# Nanobody variants against the repressor DicA

A helix-borne tryptophan is the most distinctive residue of the site examined here on DicA, a transcriptional repressor from Cyanophyceae. A series of nanobody (VHH) variants is ranked against this target. All structures and binding outcomes come from computation, not from measurement.

Target sequence: MAQADVTKFGTPVRPTNLIGPQVRYLRERLGLTQDELAGRLSRYGLELDYVKIGQIENGKRRVIDWELVGFARALGVSVDWLLYGDEGRL

Starting nanobody sequence: DVQLVESGGGLVQPGGSLRLSCVASGFTFSHSFMGWVRQAPGKGLEWVSEITTGGSTFYADSVKGRFAISRDNAKNTLYLQMNRLKPEDTAVYYCARGEVSKGSIKYAGQGTQVTVSS

In silico complex, binder last:
Amino acid sequence: MAQADVTKFGTPVRPTNLIGPQVRYLRERLGLTQDELAGRLSRYGLELDYVKIGQIENGKRRVIDWELVGFARALGVSVDWLLYGDEGRL
Amino acid sequence: DVQLVESGGGLVQPGGSLRLSCVASGFTFSHSFMGWVRQAPGKGLEWVSEITTGGSTFYADSVKGRFAISRDNAKNTLYLQMNRLKPEDTAVYYCARGEVSKGSIKYAGQGTQVTVSS
Repeated sequence: MAQADVTKFGTPVRPTNLIGPQVRYLRERLGLTQDELAGRLSRYGLELDYVKIGQIENGKRRVIDWELVGFARALGVSVDWLLYGDEGRL
Repeated sequence: DVQLVESGGGLVQPGGSLRLSCVASGFTFSHSFMGWVRQAPGKGLEWVSEITTGGSTFYADSVKGRFAISRDNAKNTLYLQMNRLKPEDTAVYYCARGEVSKGSIKYAGQGTQVTVSS
């Protein structure tokens, strides 16, 4: 679980998505640009361009459940790993 | 308890092949990245290869094109096919659980010796 931050008004800050760091990590290890990953994602029915992928990787855009499955398939990993990596696997 | 048992090492001439196996228990094998590291005599650990939960593979430059990592999730077994072996590949080879290329090795077996010599 990502560490929660408290806002200046006392409201907990949670990450906008859990998968961004894992997506960036695997995309870079696979040697893919964000646009190339967008191409892979389109095979799984996702209409995410490189701008939206960048926003996801940087924690600026939420990821909904069918998008999560598409990323897992495109990157060749389990959904569980995308959410938590090996360290957070439950 | 996590257990990793390597086998398949041996003595081979340069240019030869070996296939290493690693049988895993004590964790959900299919949910973990797996990899191989090696330690040559008098040297530190060197990352060799890694395979993701979905089967994507990664290799150190020194073995790329010669080694092939694979997994059989039904048998909880990780493999390393080593072809065109060189004397520089002489090492104890360890099976490791997790994101091995990041250098965070929590679990490794006792290793299997690979010796490449004329």

Each trial edits the template, the best design up to that point, and is compared with it. Edits always refer to the binder, and numbering runs sequentially along each chain, not by an antibody scheme.

## The binding loops and their flanks

In trial 1, H31E, F58S and K106E together appear to leave the binder worse at binding in this model. Neither design can be placed reliably on DicA, so contacts cannot explain the difference. The starting sequence remains the template.

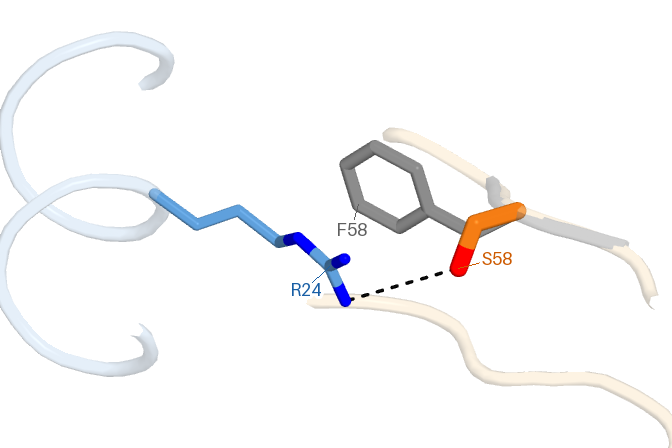
F58S near target Arg24, with the old binder laid onto the new pose; close-ups show old side chains in gray, new ones in orange and target residues in blue. In every panel, a dashed line is a polar contact in that particular model; the description keeps to bonds found in a majority of the models.

Once T53Q is made in trial 2, binding is expected to increase greatly. The previously uncertain complex becomes well defined, with binder Gln53 lying against target Val77 and Ser78 and hydrogen bonding to both the backbone and side chain of Ser78. Glutamine reaches farther than threonine, and its amide can both donate and accept hydrogen bonds, which plausibly suits this target loop. The variant becomes the template.

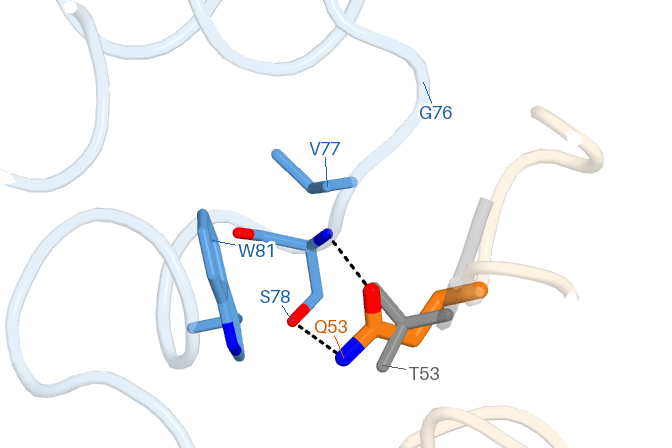
T53Q with target Gly76, Val77, Ser78 and Trp81.

Trial 3, S104L, is predicted to be a probably neutral change. Binder Ser104 only grazes target Asp86, and leucine finds no lasting partner, suggesting a peripheral position. The edit is not kept.

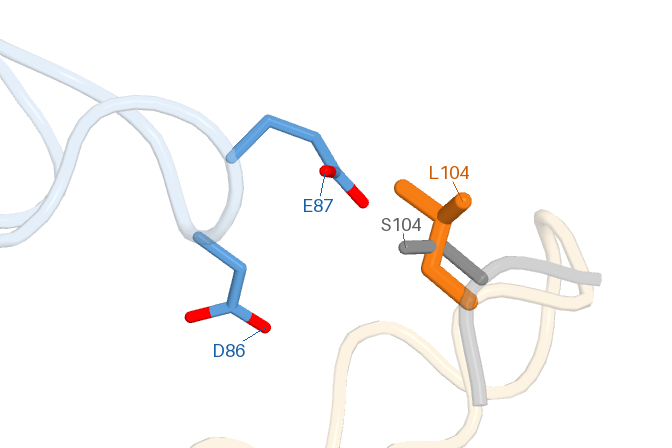
S104L with target Asp86 and Glu87.

Swapping in Q53M in trial 4 gives a much weaker predicted binder. The glutamine hydrogen bonds to target Ser78, whereas the methionine variant has no dependable placement. Methionine is similar in length but lacks the amide, so reach alone seems insufficient. The template keeps Gln53.

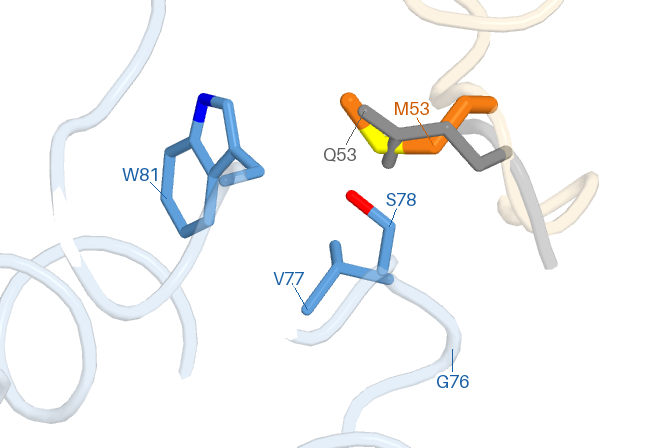
Q53M with target Gly76, Val77, Ser78 and Trp81.

When F58Y, S101F and K106G are applied in trial 5, predicted binding weakens sharply. In the template, Phe58 rests on target Leu26, Arg29 and Leu30, binder Ser101 hydrogen bonds to that arginine, and binder Lys106 brushes target Asp86 and Glu87. The variant's position on DicA is uncertain, and it is set aside. A tyrosine hydroxyl might sit poorly beside the leucines, but this trial cannot separate the edits.

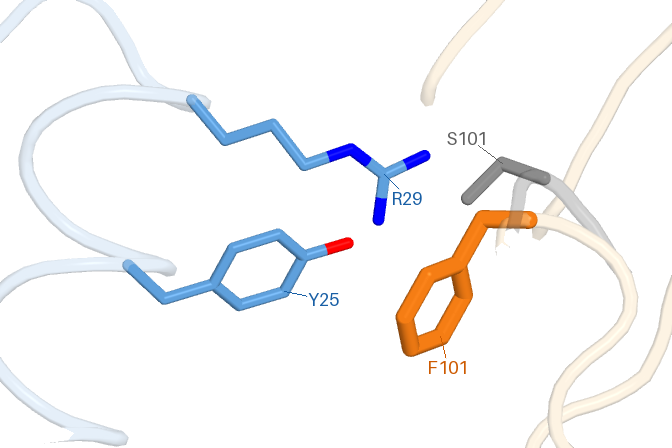
S101F with target Tyr25 and Arg29, the variant laid onto the earlier design's pose.

Trial 6 evaluates Q53T, G54F and F58I, and the computed verdict is strongly unfavorable. Besides the contacts of binder Gln53 and Phe58, the template has a backbone-to-backbone hydrogen bond from its Gly54 to target Gly76. No reliable complex emerges for the variant, which is dropped. Given trial 2, the return to threonine could suffice for the loss, leaving the other edits unjudged.

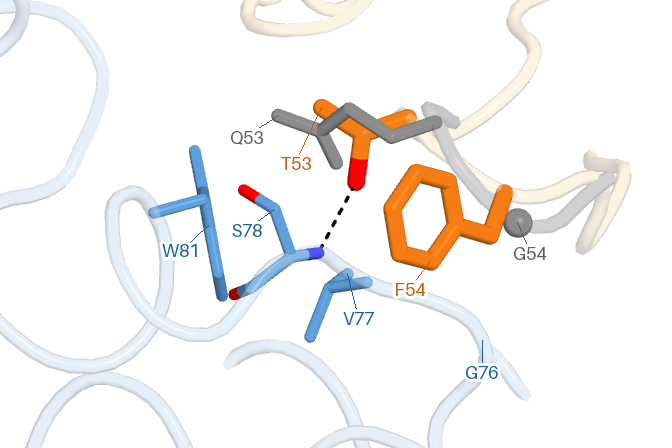
Q53T and G54F with target Gly76, Val77, Ser78 and Trp81.

In trial 7, Q53T, S101R and K106A appear to leave the modelled binder far worse. The template's hydrogen bonds to target Ser78 and Arg29 give way to an unresolved arrangement. An arginine near target Arg29 could be repelled, although losing binder Gln53 may again be explanation enough. The template stands.

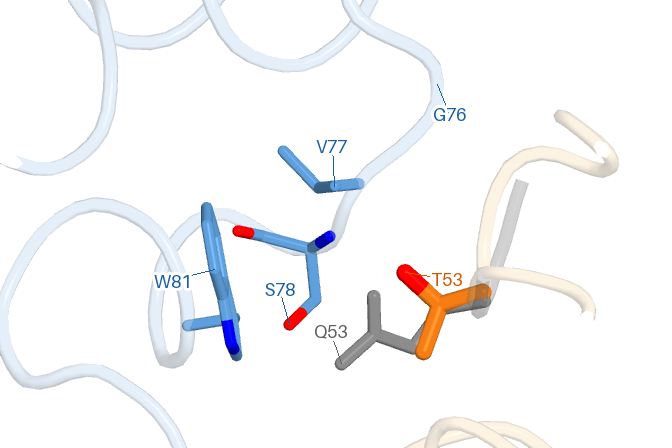
Q53T with target Gly76, Val77, Ser78 and Trp81, the variant laid onto the earlier design's pose.

Once Q53T, G54S and K102L are combined in trial 8, binding is expected to fall far below the template's. The edits alter residues that hold the target's Gly76–Ser78 loop and replace binder Lys102, which leans on target Tyr25. The variant cannot be placed with confidence, like every design so far that lacks Gln53, and is not kept.

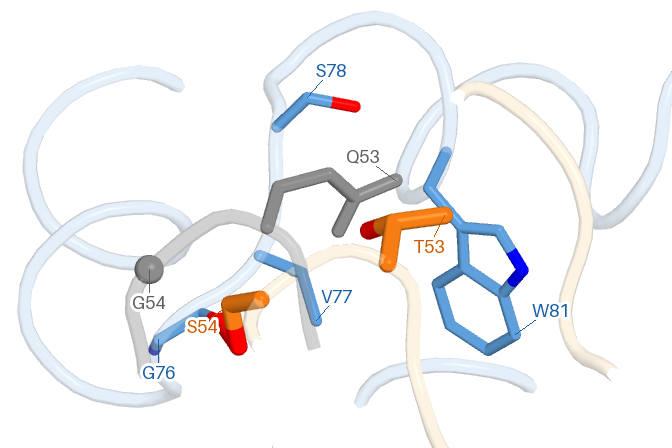
Q53T and G54S with target Gly76, Val77, Ser78 and Trp81.

## The target's Arg29 helix and Gly76 loop

Trial 9, S101F alone, is probably neutral for predicted binding. The serine's hydrogen bond to target Arg29 is exchanged for packing against the same residue. Aromatic rings pair well with arginine, so the trade may be even. The template keeps Ser101, and this edit alone does not account for trial 5.

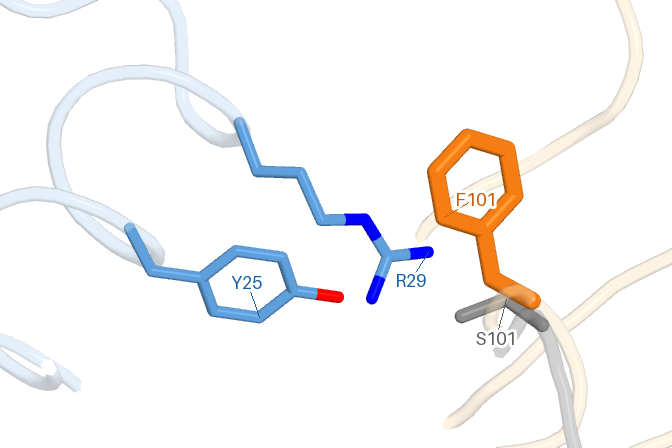
S101F with target Tyr25 and Arg29.

Swapping in G54Q, S101H and S104Y in trial 10 yields a weaker predicted binder. Binder Gln54 retains the backbone bond to target Gly76, packs against Gly76 and Val77, and hydrogen bonds to the Val77 backbone. Binder His101 hydrogen bonds to target Tyr25 and Arg29 and rests on the latter, while binder Tyr104 loses the serine's faint touch on target Asp86. The added contacts do not explain the decline, and the edits are dropped.

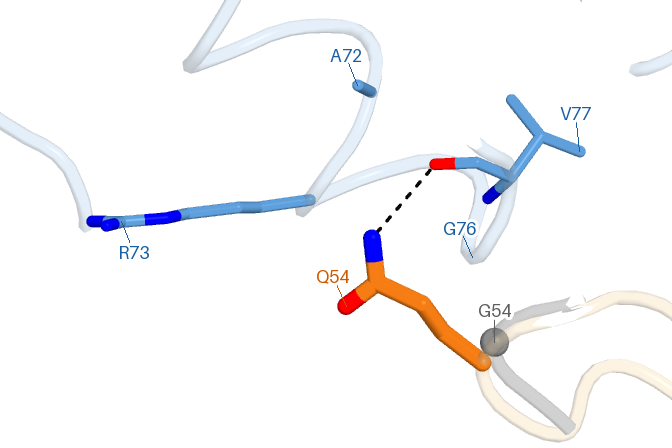
G54Q with target Ala72, Arg73, Gly76 and Val77.

When G54L, S56T and S101F are applied in trial 11, binding is predicted to strengthen. Binder Leu54 preserves the backbone bond and adds packing against target Gly76 and Val77. Binder Thr56, like the serine before it, hydrogen bonds to the backbone of target Leu75, and binder Phe101 again trades a hydrogen bond for packing on target Arg29. Extra nonpolar contact or the more restricted threonine could help, but no single edit can be credited. All three enter the template.

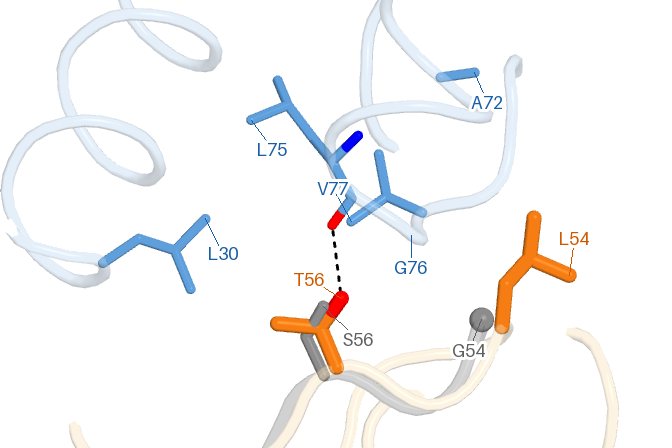
G54L and S56T with target Leu30, Ala72, Leu75, Gly76 and Val77.

Trial 12 evaluates T52I, and the prediction is strongly unfavorable. Binder Thr52 hydrogen bonds to the backbone of target Gly76 and sits against Val77, whereas isoleucine merely skims target Leu26, Leu75, Gly76 and Val77. The bond from binder Thr56 to target Leu75 also disappears. A small hydroxyl-bearing side chain seems to seat this stretch of the binder, and Thr52 stays.

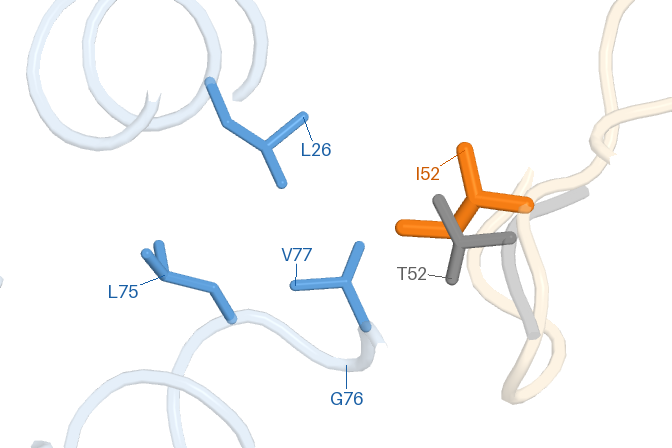
T52I with target Leu26, Leu75, Gly76 and Val77.

In trial 13, L54G appears to leave modelled binding no better or worse. Glycine gives up the packing on target Gly76 and Val77 but keeps the backbone bond, which needs no side chain. The gain in trial 11 may therefore owe more to S56T, alone or with S101F, although S56T is untested by itself. The template retains Leu54.

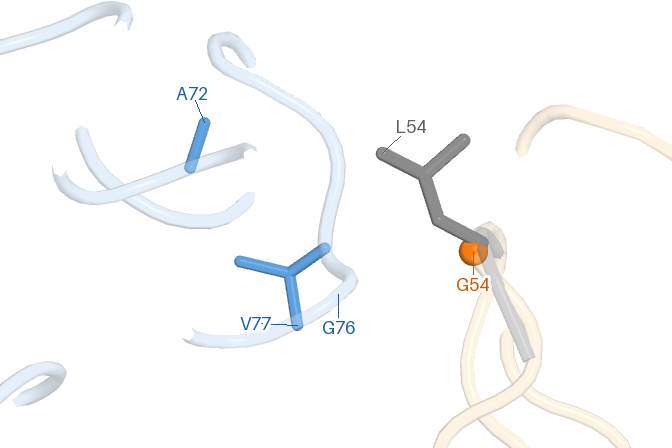
L54G with target Ala72, Gly76 and Val77.

Once F101W is introduced in trial 14, binding is expected to decrease. Phenylalanine lies against target Arg29, and tryptophan extends that contact to target Tyr25. The larger ring may be harder to accommodate, but the contacts themselves show no cause. Binder Phe101 stays.

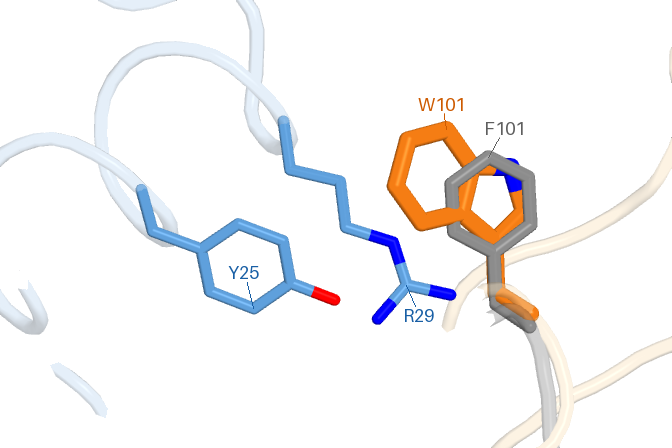
F101W with target Tyr25 and Arg29.

## Around the target's Trp81 and Asp86

Trial 15, combining F33Q, E99M and F101D, probably gives a far worse binder by this prediction. In the template, Phe33 contacts target Val77 and Trp81. Binder Glu99 hydrogen bonds to target Trp81, packs against it and Asp86, and bonds to Asp86 through its own backbone despite their like charges. The variant has no trustworthy placement and is discarded. Loss of aromatic packing is a plausible cause, but the edits are confounded.

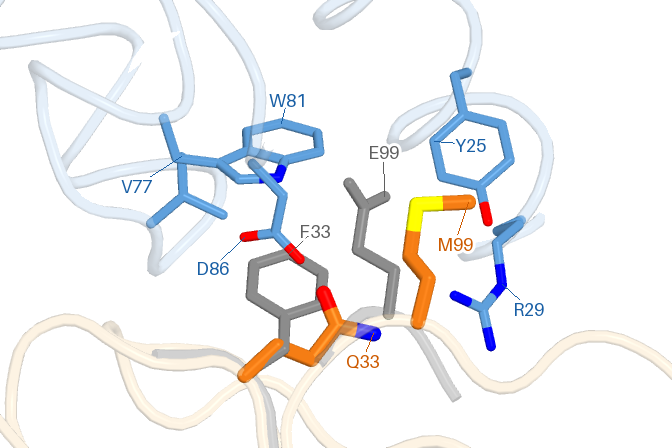
E99M and F33Q with target Tyr25, Arg29, Val77, Trp81 and Asp86, the variant laid onto the earlier design's pose.

Swapping in G98L in trial 16 leaves a much weaker predicted binder. The glycine lightly touches target Asp86, and leucine makes no persistent contact. Next door, binder Glu99 loses its hydrogen bond and packing with target Trp81, and its charge no longer lies near target Asp86. Binder Val100 instead meets Trp81 and uses its backbone to hydrogen bond to target Tyr25 and Asp86. The added bulk seems to rearrange the binder loop, and the template keeps Gly98.

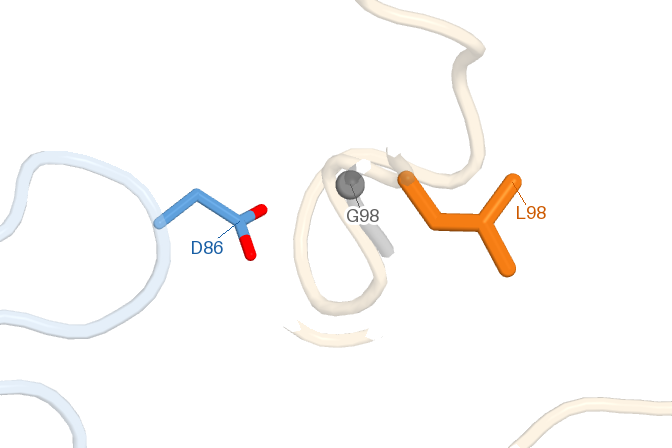
G98L with target Asp86.

When S32F is applied in trial 17, binding is predicted to strengthen. The serine has no stable contact with DicA, and phenylalanine only just reaches target Asp86. So faint a contact does not explain the gain, which might be an indirect effect on loop shape. The edit is kept.

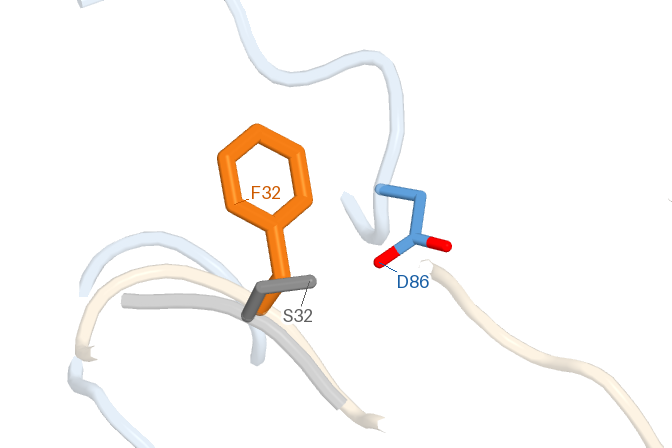
S32F with target Asp86.

## The whole interface

The best design is the trial 17 variant, carrying S32F, T53Q, G54L, S56T and S101F. Its interface is modelled with confidence, and it is predicted to bind far better than the starting nanobody.

Final sequence: DVQLVESGGGLVQPGGSLRLSCVASGFTFSHFFMGWVRQAPGKGLEWVSEITQLGTTFYADSVKGRFAISRDNAKNTLYLQMNRLKPEDTAVYYCARGEVFKGSIKYAGQGTQVTVSS

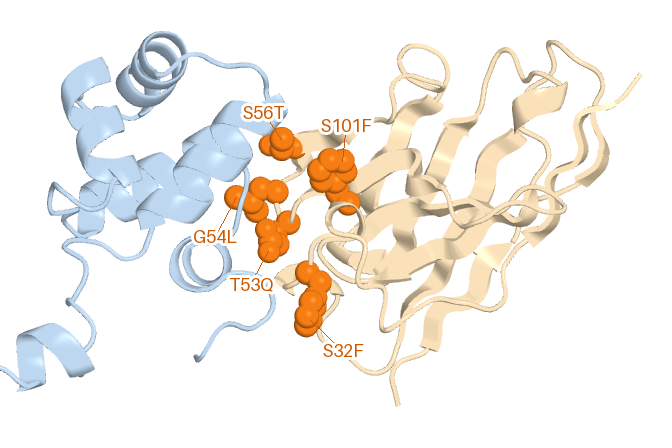
The final complex, with the target in pale blue, the binder in pale orange and side chains that differ from the start as orange spheres.

The predictions favor a binder that hydrogen bonds along the target's Leu75–Ser78 stretch, using an amide at position 53, small hydroxyl-bearing side chains at 52 and 56, and the backbone at 54, where glycine and leucine serve about equally. Aromatic packing flanks these bonds, with binder Phe33 on target Val77 and Trp81, and binder Phe58 on target Leu26, Arg29 and Leu30. Binder Glu50 forms a salt bridge with target Arg29, binder Glu99 engages target Trp81 and Asp86, and binder Lys102 rests on target Tyr25, although none of these flanking residues is tested alone.

Elsewhere on the binder, the predictions favor phenylalanine over serine at 32 and accept either at 101. They argue against nonpolar replacements at 52 or 53, a bulky residue at 98 and tryptophan at 101, and against assuming that more contacts make a better design.